# Design review of a nanobody against cyclomaltodextrin glucanotransferase

The target was cyclomaltodextrin glucanotransferase from Bacillota.

Target sequence: MVTFGRTQVATRFFVNNAYTNYGQSLYIVGNIAELGNWNPDKAVGCFFNNTASIANYPTWFYDISLPAGTRIEYKYIKKDAAGNVVWESGSNHVYTTVTNGTGTVVDTW

Starting nanobody, numbered sequentially along the chain: DVQLVESGGGLVQPGGSLRLSCAASESYFGNAPMAWYRQGPGEQRELVAVIAGPTYTQYADSVKGRFTISRDNAKNMVYLLMSNLRPEDTAVYYCNRLNEEPWGQGTQVTVSS

Modelled complex:
């Protein structure tokens, strides 16, 4: 029996060197619904930067449940309370999620 | 690599309008971020407008209320409608995927009496 839900895998995203102004937070946006379908208003976050055993500013992390075995494209953005968006430089990131277990992605702003 | 061809530039009087077009050979059939940039004489290239997702747009303060970015995914096209043009809008205009290289030849817009 084929279900409508896809197997989900946890993926931990790290973003190094993400310096923010006061009031800005880090988010991820990408080409699947779980990543907001490229709409910054639906970007996923806000990433954490103050977890001593995991990531500290200016390194940020966030755990996202994503469909298994799926190629995604994404960018990081910085957003403030007014909704101003600063887009990451360079080409879109590309990653294929694992088929089981957990994934780890390490990127740099 | 994706090829991007800008067109629609020209000479226009202050207060006039132009619509720029950006044709992409392999632009995504989705809502991937696309942008228009411009480079005036002796200036650095600056971001003018972004379109991302189904409805998200972002504009430089200098063009807000005068320029409109849009796209037609079926035709693989991105547009920049420029209204109420000013001499300071004179520049070569480029389109590209947001924050990516390389650049096309661009299309020249000249706003002059």
């Amino acid at each position: 029996m084929v279900t409508f839900g896809r197997t989900q895998v946890a993926t931990r995203f790290f973003v190094n060197n993400a310096y923010t102004n006061y009031g800005q937070s880090l988010y991820i946006v990408g080409n699947i619904a779980e990543l907001g379908n490229w709409n910054p208003d639906k970007a996923v976050g806000c990433f954490f930067n103050n977890t001593a055993s995991i990531a500290n500013y200016p390194t940020w992390f966030y755990d996202i449940s994503l469909p298994a075995g799926t190629r995604i494209e994404y960018k990081y953005i910085k957003k403030d309370a007014a909704g101003n968006v600063v887009w990451e430089s360079g080409s879109n990131h590309v990653y294929t999620t694992v088929t089981n277990g957990t994934g780890t992605v390490v990127d740099t702003w | 690599d994706v090829q991007l061809v800008e067109s629609g530039g020209g000479l226009v009087q202050p207060g006039g309008s132009l619509r720029l077009s950006c044709a992409a050979s392999e632009s995504y059939f989705g809502n991937a971020p696309m942008a228009w940039y411009r480079q005036g004489p002796g200036e650095q290239r600056e971001l003018v407008a972004v379109i991302a997702g189904p409805t998200y747009t972002q504009y430089a303060d200098s063009v807000k209320g005068r320029f409109t970015i849009s796209r037609d995914n079926a035709k693989n096209m991105v547009y920049l409608l420029m209204s109420n043009l000013r001499p300071e809008d004179t520049a070569v205009y480029y389109c590209n995927r947001l924050n990516e290289e390389p650049w096309g030849q661009g299309t020249q817009v000249t706003v002059s009496s």

All structures and outcomes here were computed, and none was measured.

Candidate 1. L98P replaced a CDR3 leucine that rested against target W87. Compared with the template (the best design so far, here the starting nanobody), the variant was at a disadvantage in predicted binding. Proline still touched W87, and binder E100 gained contacts with target G90 and S91. However, binder Y56 lost contact with target V85, and binder N99 lost its hydrogen bond to the target's E88 backbone. Proline's rigid backbone may have distorted the loop.

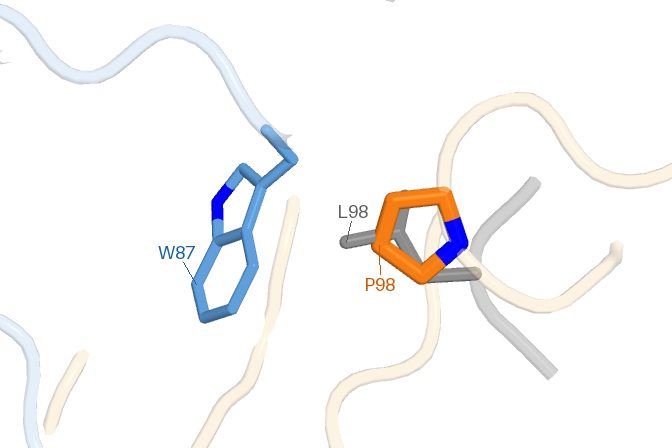
L98P beside target W87, with the old side chain in gray, the new one in orange and target residues in blue. Only one of the repeated predictions is pictured each time, with dashes for its possible hydrogen bonds; a bond that most other predictions lack is treated as absent in the text.

Candidate 2. N99G removed a CDR3 asparagine that touched target S89 and hydrogen-bonded to the backbone of E88 and G90. The mutation appeared beneficial to predicted binding and entered the template. Glycine only grazed S89 and G90, but neighboring binder L98 gained packing against target K75 and a backbone-to-backbone hydrogen bond with G90. A small, flexible residue probably let the leucine settle more closely.

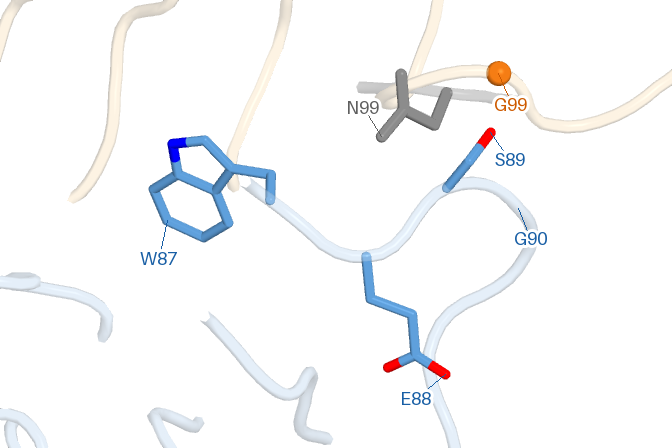
N99G with target W87, E88, S89 and G90.

Candidate 3. P33T changed a CDR1 proline that lay against target W38 and W87. Against this target, it made for a far worse predicted binder. The variant could not be placed reliably, so its contacts were unknown. Proline rings pack well on aromatic faces and also restrain the backbone, and threonine may have given up both benefits.

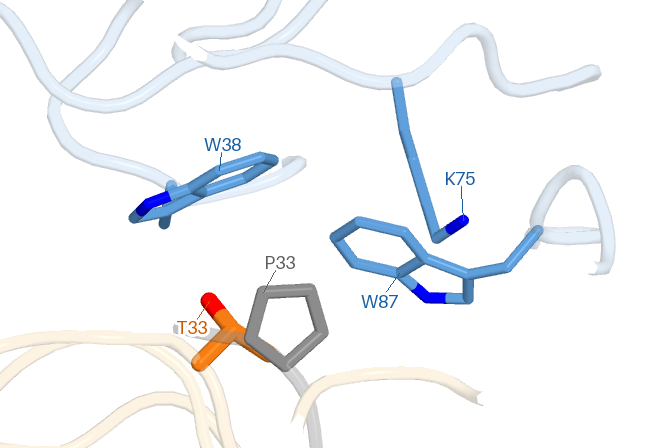
P33T with target W38, K75 and W87.

Candidate 4. P54E replaced a CDR2 proline that only brushed target N37 and N39. Versus the template, the variant was predicted to bind better, and it was carried forward. Glutamate made no lasting contact with the target, so the contacts did not explain the gain.

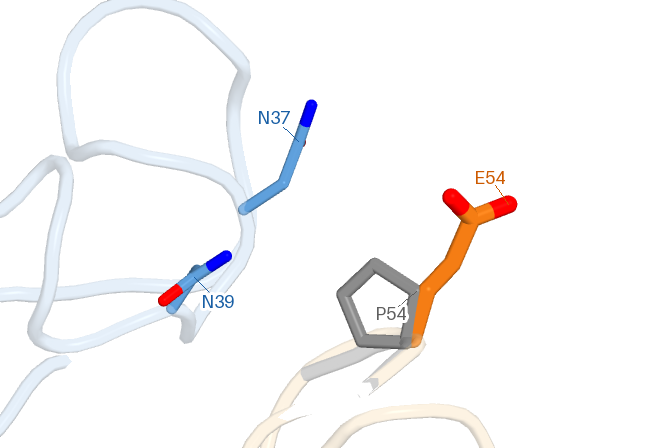
P54E near target N37 and N39.

Candidate 5. E100S shortened a CDR3 glutamate that touched and hydrogen-bonded to target S91. The modelled interaction was essentially unaffected, and the template kept E100. Serine hydrogen-bonded to the backbone of target G90 and S91, suggesting that one polar contact could substitute for another and that the negative charge was dispensable.

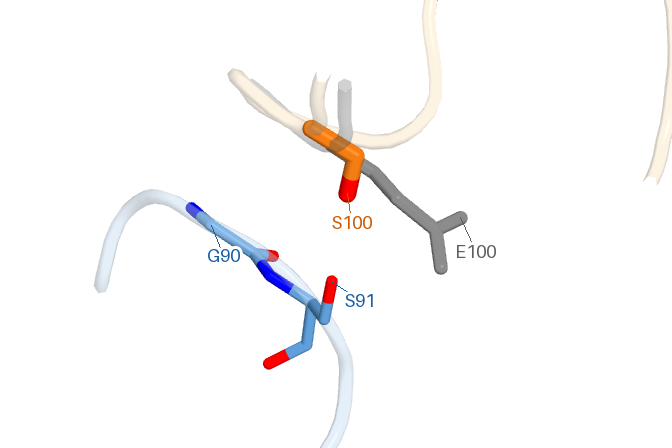
E100S beside target G90 and S91.

Candidate 6. G99N put asparagine back where the CDR3 glycine skimmed target S89 and G90. In predicted binding, the advantage went to the template. Asparagine regained its contact with S89 and its bond to the target's E88 backbone, while binder E100 bonded to the backbone of target N92. Binder L98, however, lost its K75 packing and G90 backbone bond. This mirrored candidate 2 and suggested that seating L98 mattered more than the asparagine's own contacts.

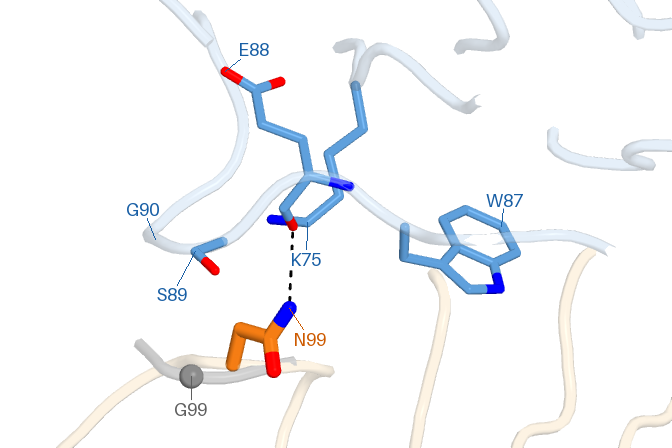
G99N with target K75, W87, E88, S89 and G90.

Candidate 7. G53K replaced a CDR2 glycine in marginal contact with target N37, W38 and N39. It appeared severely detrimental to predicted binding. Lysine only grazed N37 and W38, and the contacts offered no clear cause. The loop may have needed glycine's backbone freedom or lacked room for a long, charged side chain.

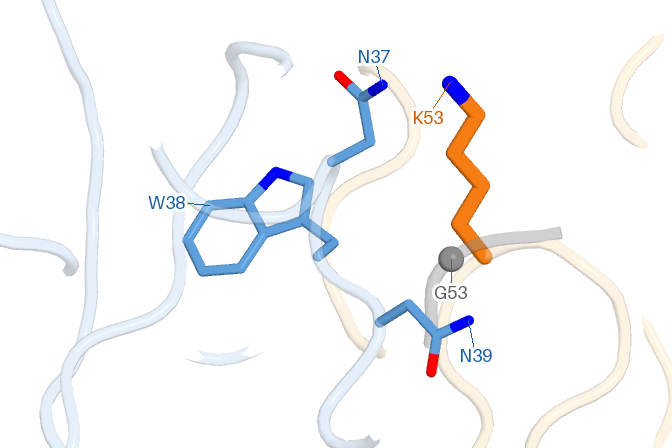
G53K near target N37, W38 and N39.

Candidate 8. A32N changed a CDR1 alanine that leaned on target W38. It made for a better predicted binder and became the template, together with N99G and P54E. Asparagine traded the W38 contact for a hydrogen bond to target N92, and a salt bridge between binder R97 and target E73 disappeared. The new bond, well suited to a short amide side chain, may have outweighed those losses.

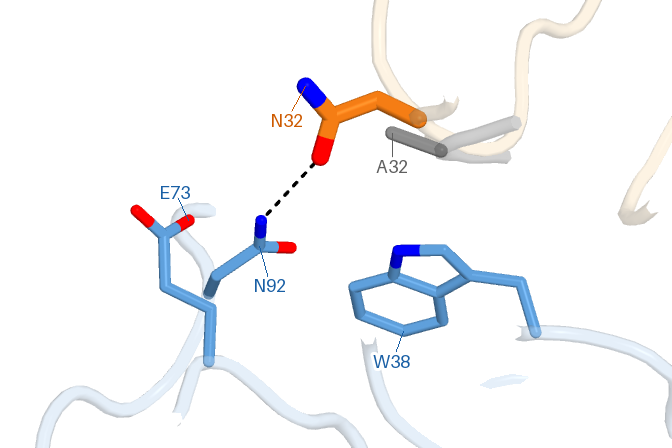
A32N with target W38, E73 and N92.

Candidate 9. A52D replaced a CDR2 alanine that sat against target W87. The variant was predicted to bind far worse than the template. Aspartate touched target W38 instead of W87. The likely cost was giving up a snug nonpolar contact while placing a carboxylate, which favors water, beside the tryptophan rings.

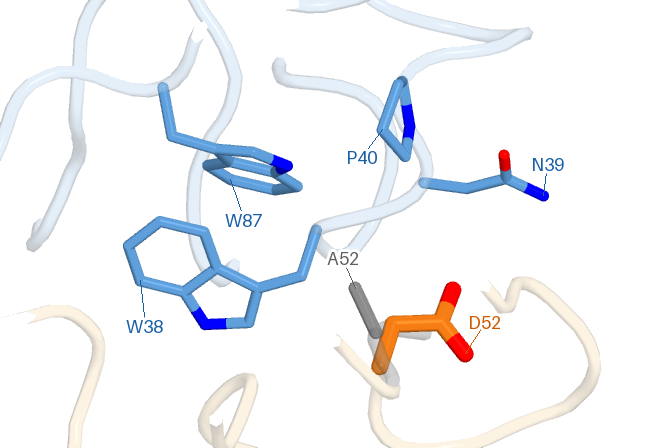
A52D with target W38, N39, P40 and W87.

Candidate 10. Y56D changed a CDR2 tyrosine that spanned target P40 and W87. The modelled interaction suffered greatly. Aspartate still touched P40, but it no longer reached W87 and lay close to target D41. Lost aromatic packing and repulsion between the two negative charges probably both contributed.

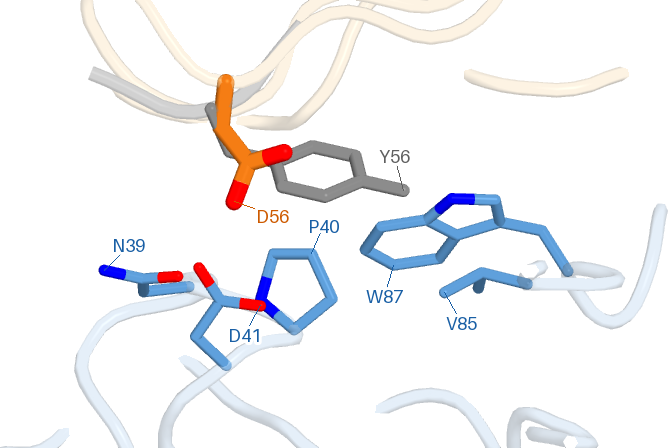
Y56D with target N39, P40, D41, V85 and W87.

Candidate 11. L98F enlarged the CDR3 leucine, which by then lay against target K75 and W87 and hydrogen-bonded through its backbone to S89 and G90. The template held a large advantage in predicted binding. Phenylalanine kept the packing partners and the G90 bond but lost the S89 bond, while binder E100 gained contact with G90. The broad, flat ring may have fitted poorly in a space suited to leucine.

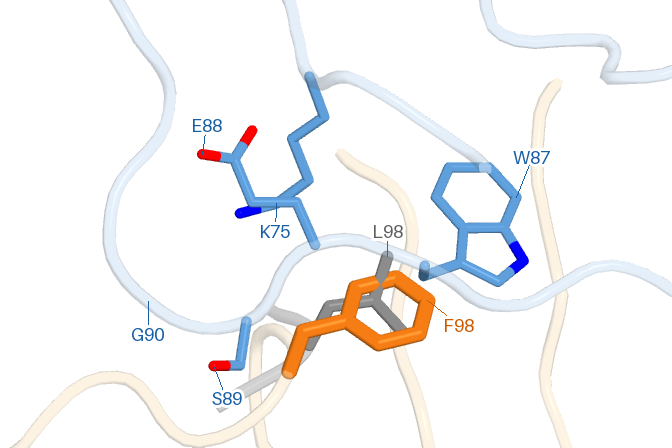
L98F with target K75, W87, E88, S89 and G90.

Candidate 12. L98Q put glutamine in place of the same leucine against target K75 and W87. It appeared highly detrimental to predicted binding. Glutamine kept the same packing partners and backbone bonds, so lost contacts could not explain the result. Together with the proline and phenylalanine variants, this suggested a need for both leucine's shape and its nonpolar character.

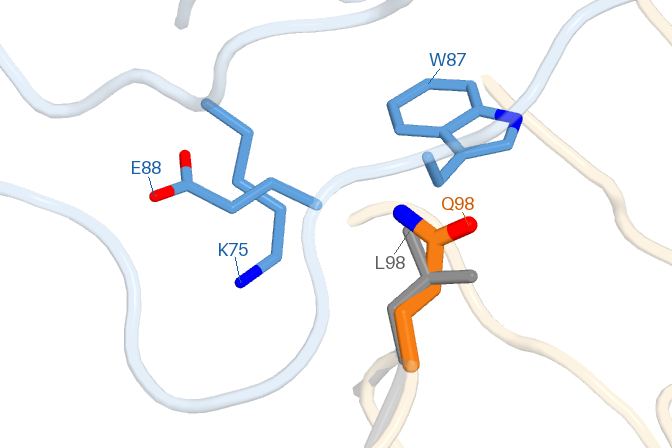
L98Q beside target K75, W87 and E88.

Candidate 13. P33S substituted serine for the CDR1 proline resting on target W38 and W87. It made for a much poorer predicted binder. As with threonine, no dependable arrangement of the complex emerged. A smaller hydroxyl side chain thus offered no rescue, which supported the inference that the proline ring itself mattered.

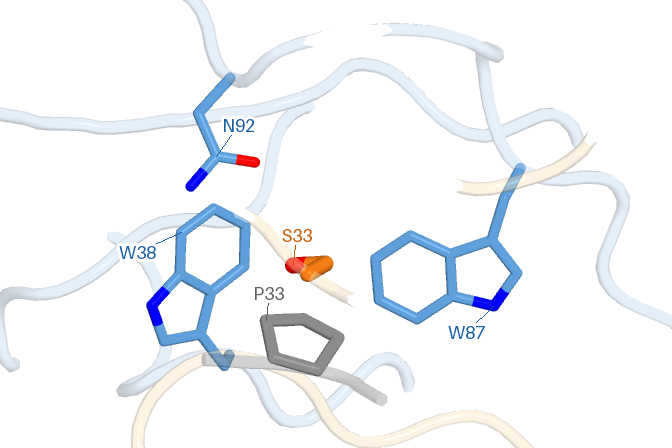
P33S with target W38, W87 and N92.

Candidate 14. E100Y replaced the CDR3 glutamate, which in this template simply lay against target S91. Versus the template, the variant was expected to bind worse. Tyrosine also touched S91 and added nothing new, leaving the cause uncertain. Since serine had been tolerated, aromatic bulk beside this polar target loop was a likelier problem than the lost charge.

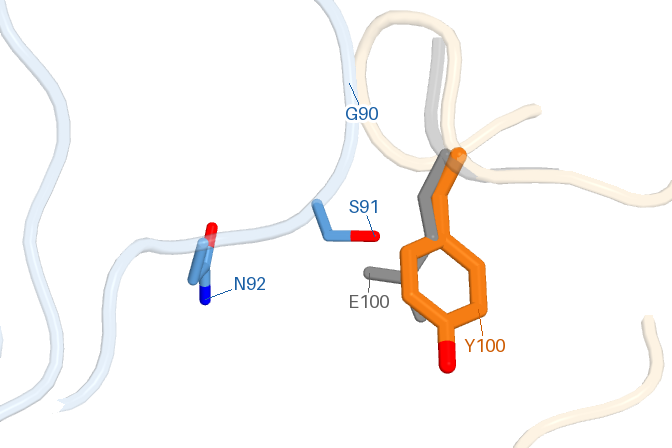
E100Y near target G90, S91 and N92.

Candidate 15. N32F replaced the CDR1 asparagine that hydrogen-bonded to target N92. The computed interaction suffered heavily. Phenylalanine lost that bond and lay against target W38 and E73, while binder E100 gained a hydrogen bond to target S91. A large nonpolar ring beside charged E73 was probably a poor exchange for a compact polar contact.

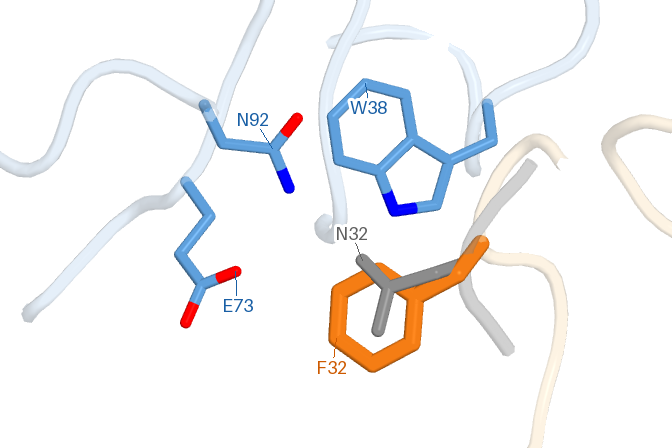
N32F with target W38, E73 and N92.

Candidate 16. N32H exchanged the same asparagine, the partner of target N92, for histidine. The advantage in predicted binding lay with the template. Histidine retained a hydrogen bond to N92 and pressed against both it and target W38. The bond alone therefore seemed insufficient, and, as with phenylalanine, a ring may have been too bulky here.

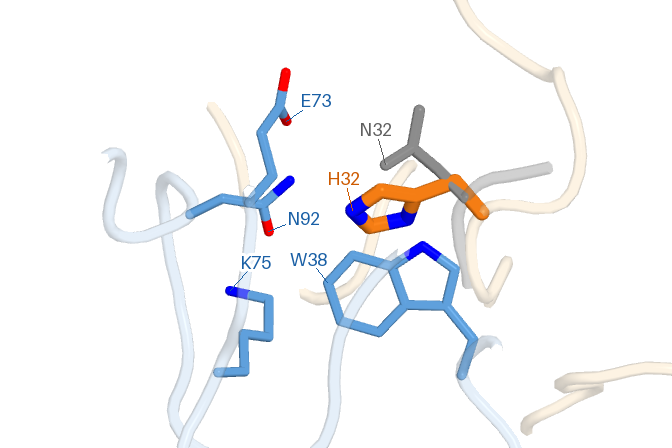
N32H with target W38, E73, K75 and N92.

The best design overall was candidate 8, carrying A32N+P54E+N99G. It was predicted to bind far better than the starting nanobody, and its interface was modelled with confidence.

Final sequence: DVQLVESGGGLVQPGGSLRLSCAASESYFGNNPMAWYRQGPGEQRELVAVIAGETYTQYADSVKGRFTISRDNAKNMVYLLMSNLRPEDTAVYYCNRLGEEPWGQGTQVTVSS

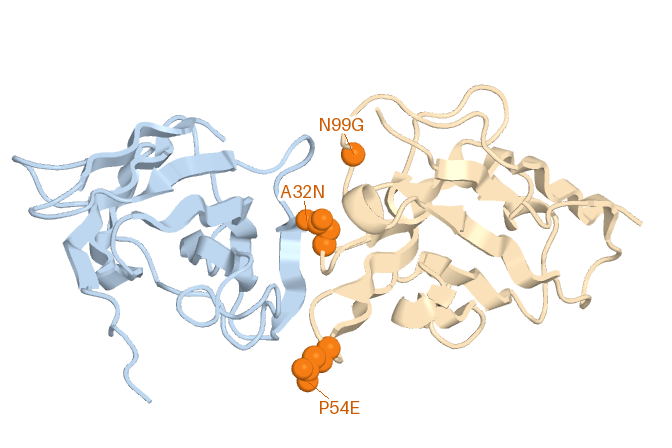
The final complex, with the target in pale blue, the binder in pale orange and the side chains that differ from the start as orange spheres.

The predictions favored a binder that surrounded target W87 with closely fitting, largely nonpolar side chains. These were proline at 33, which also met target W38; small alanine at 52; aromatic tyrosine at 56, which also met target P40; and leucine at 98, which also met target K75. Binder V50 touched W87 too, and binder Q58 hydrogen-bonded to it and to the target's V85 backbone, but neither position was varied.

Around that core, the predictions favored a compact asparagine at binder position 32 to reach target N92, glycine at 53, and glycine at 99, which apparently let L98 pair with the target's G90 backbone. Glutamate was preferred to proline at 54 for no visible reason, and position 100 accepted glutamate or serine. They disfavored aspartate at 52 or 56, lysine at 53, serine or threonine at 33, aromatic rings at 32 or 100, and every replacement tried for L98. Added contacts did not reliably improve predicted binding, especially when they came at the expense of that leucine's fit.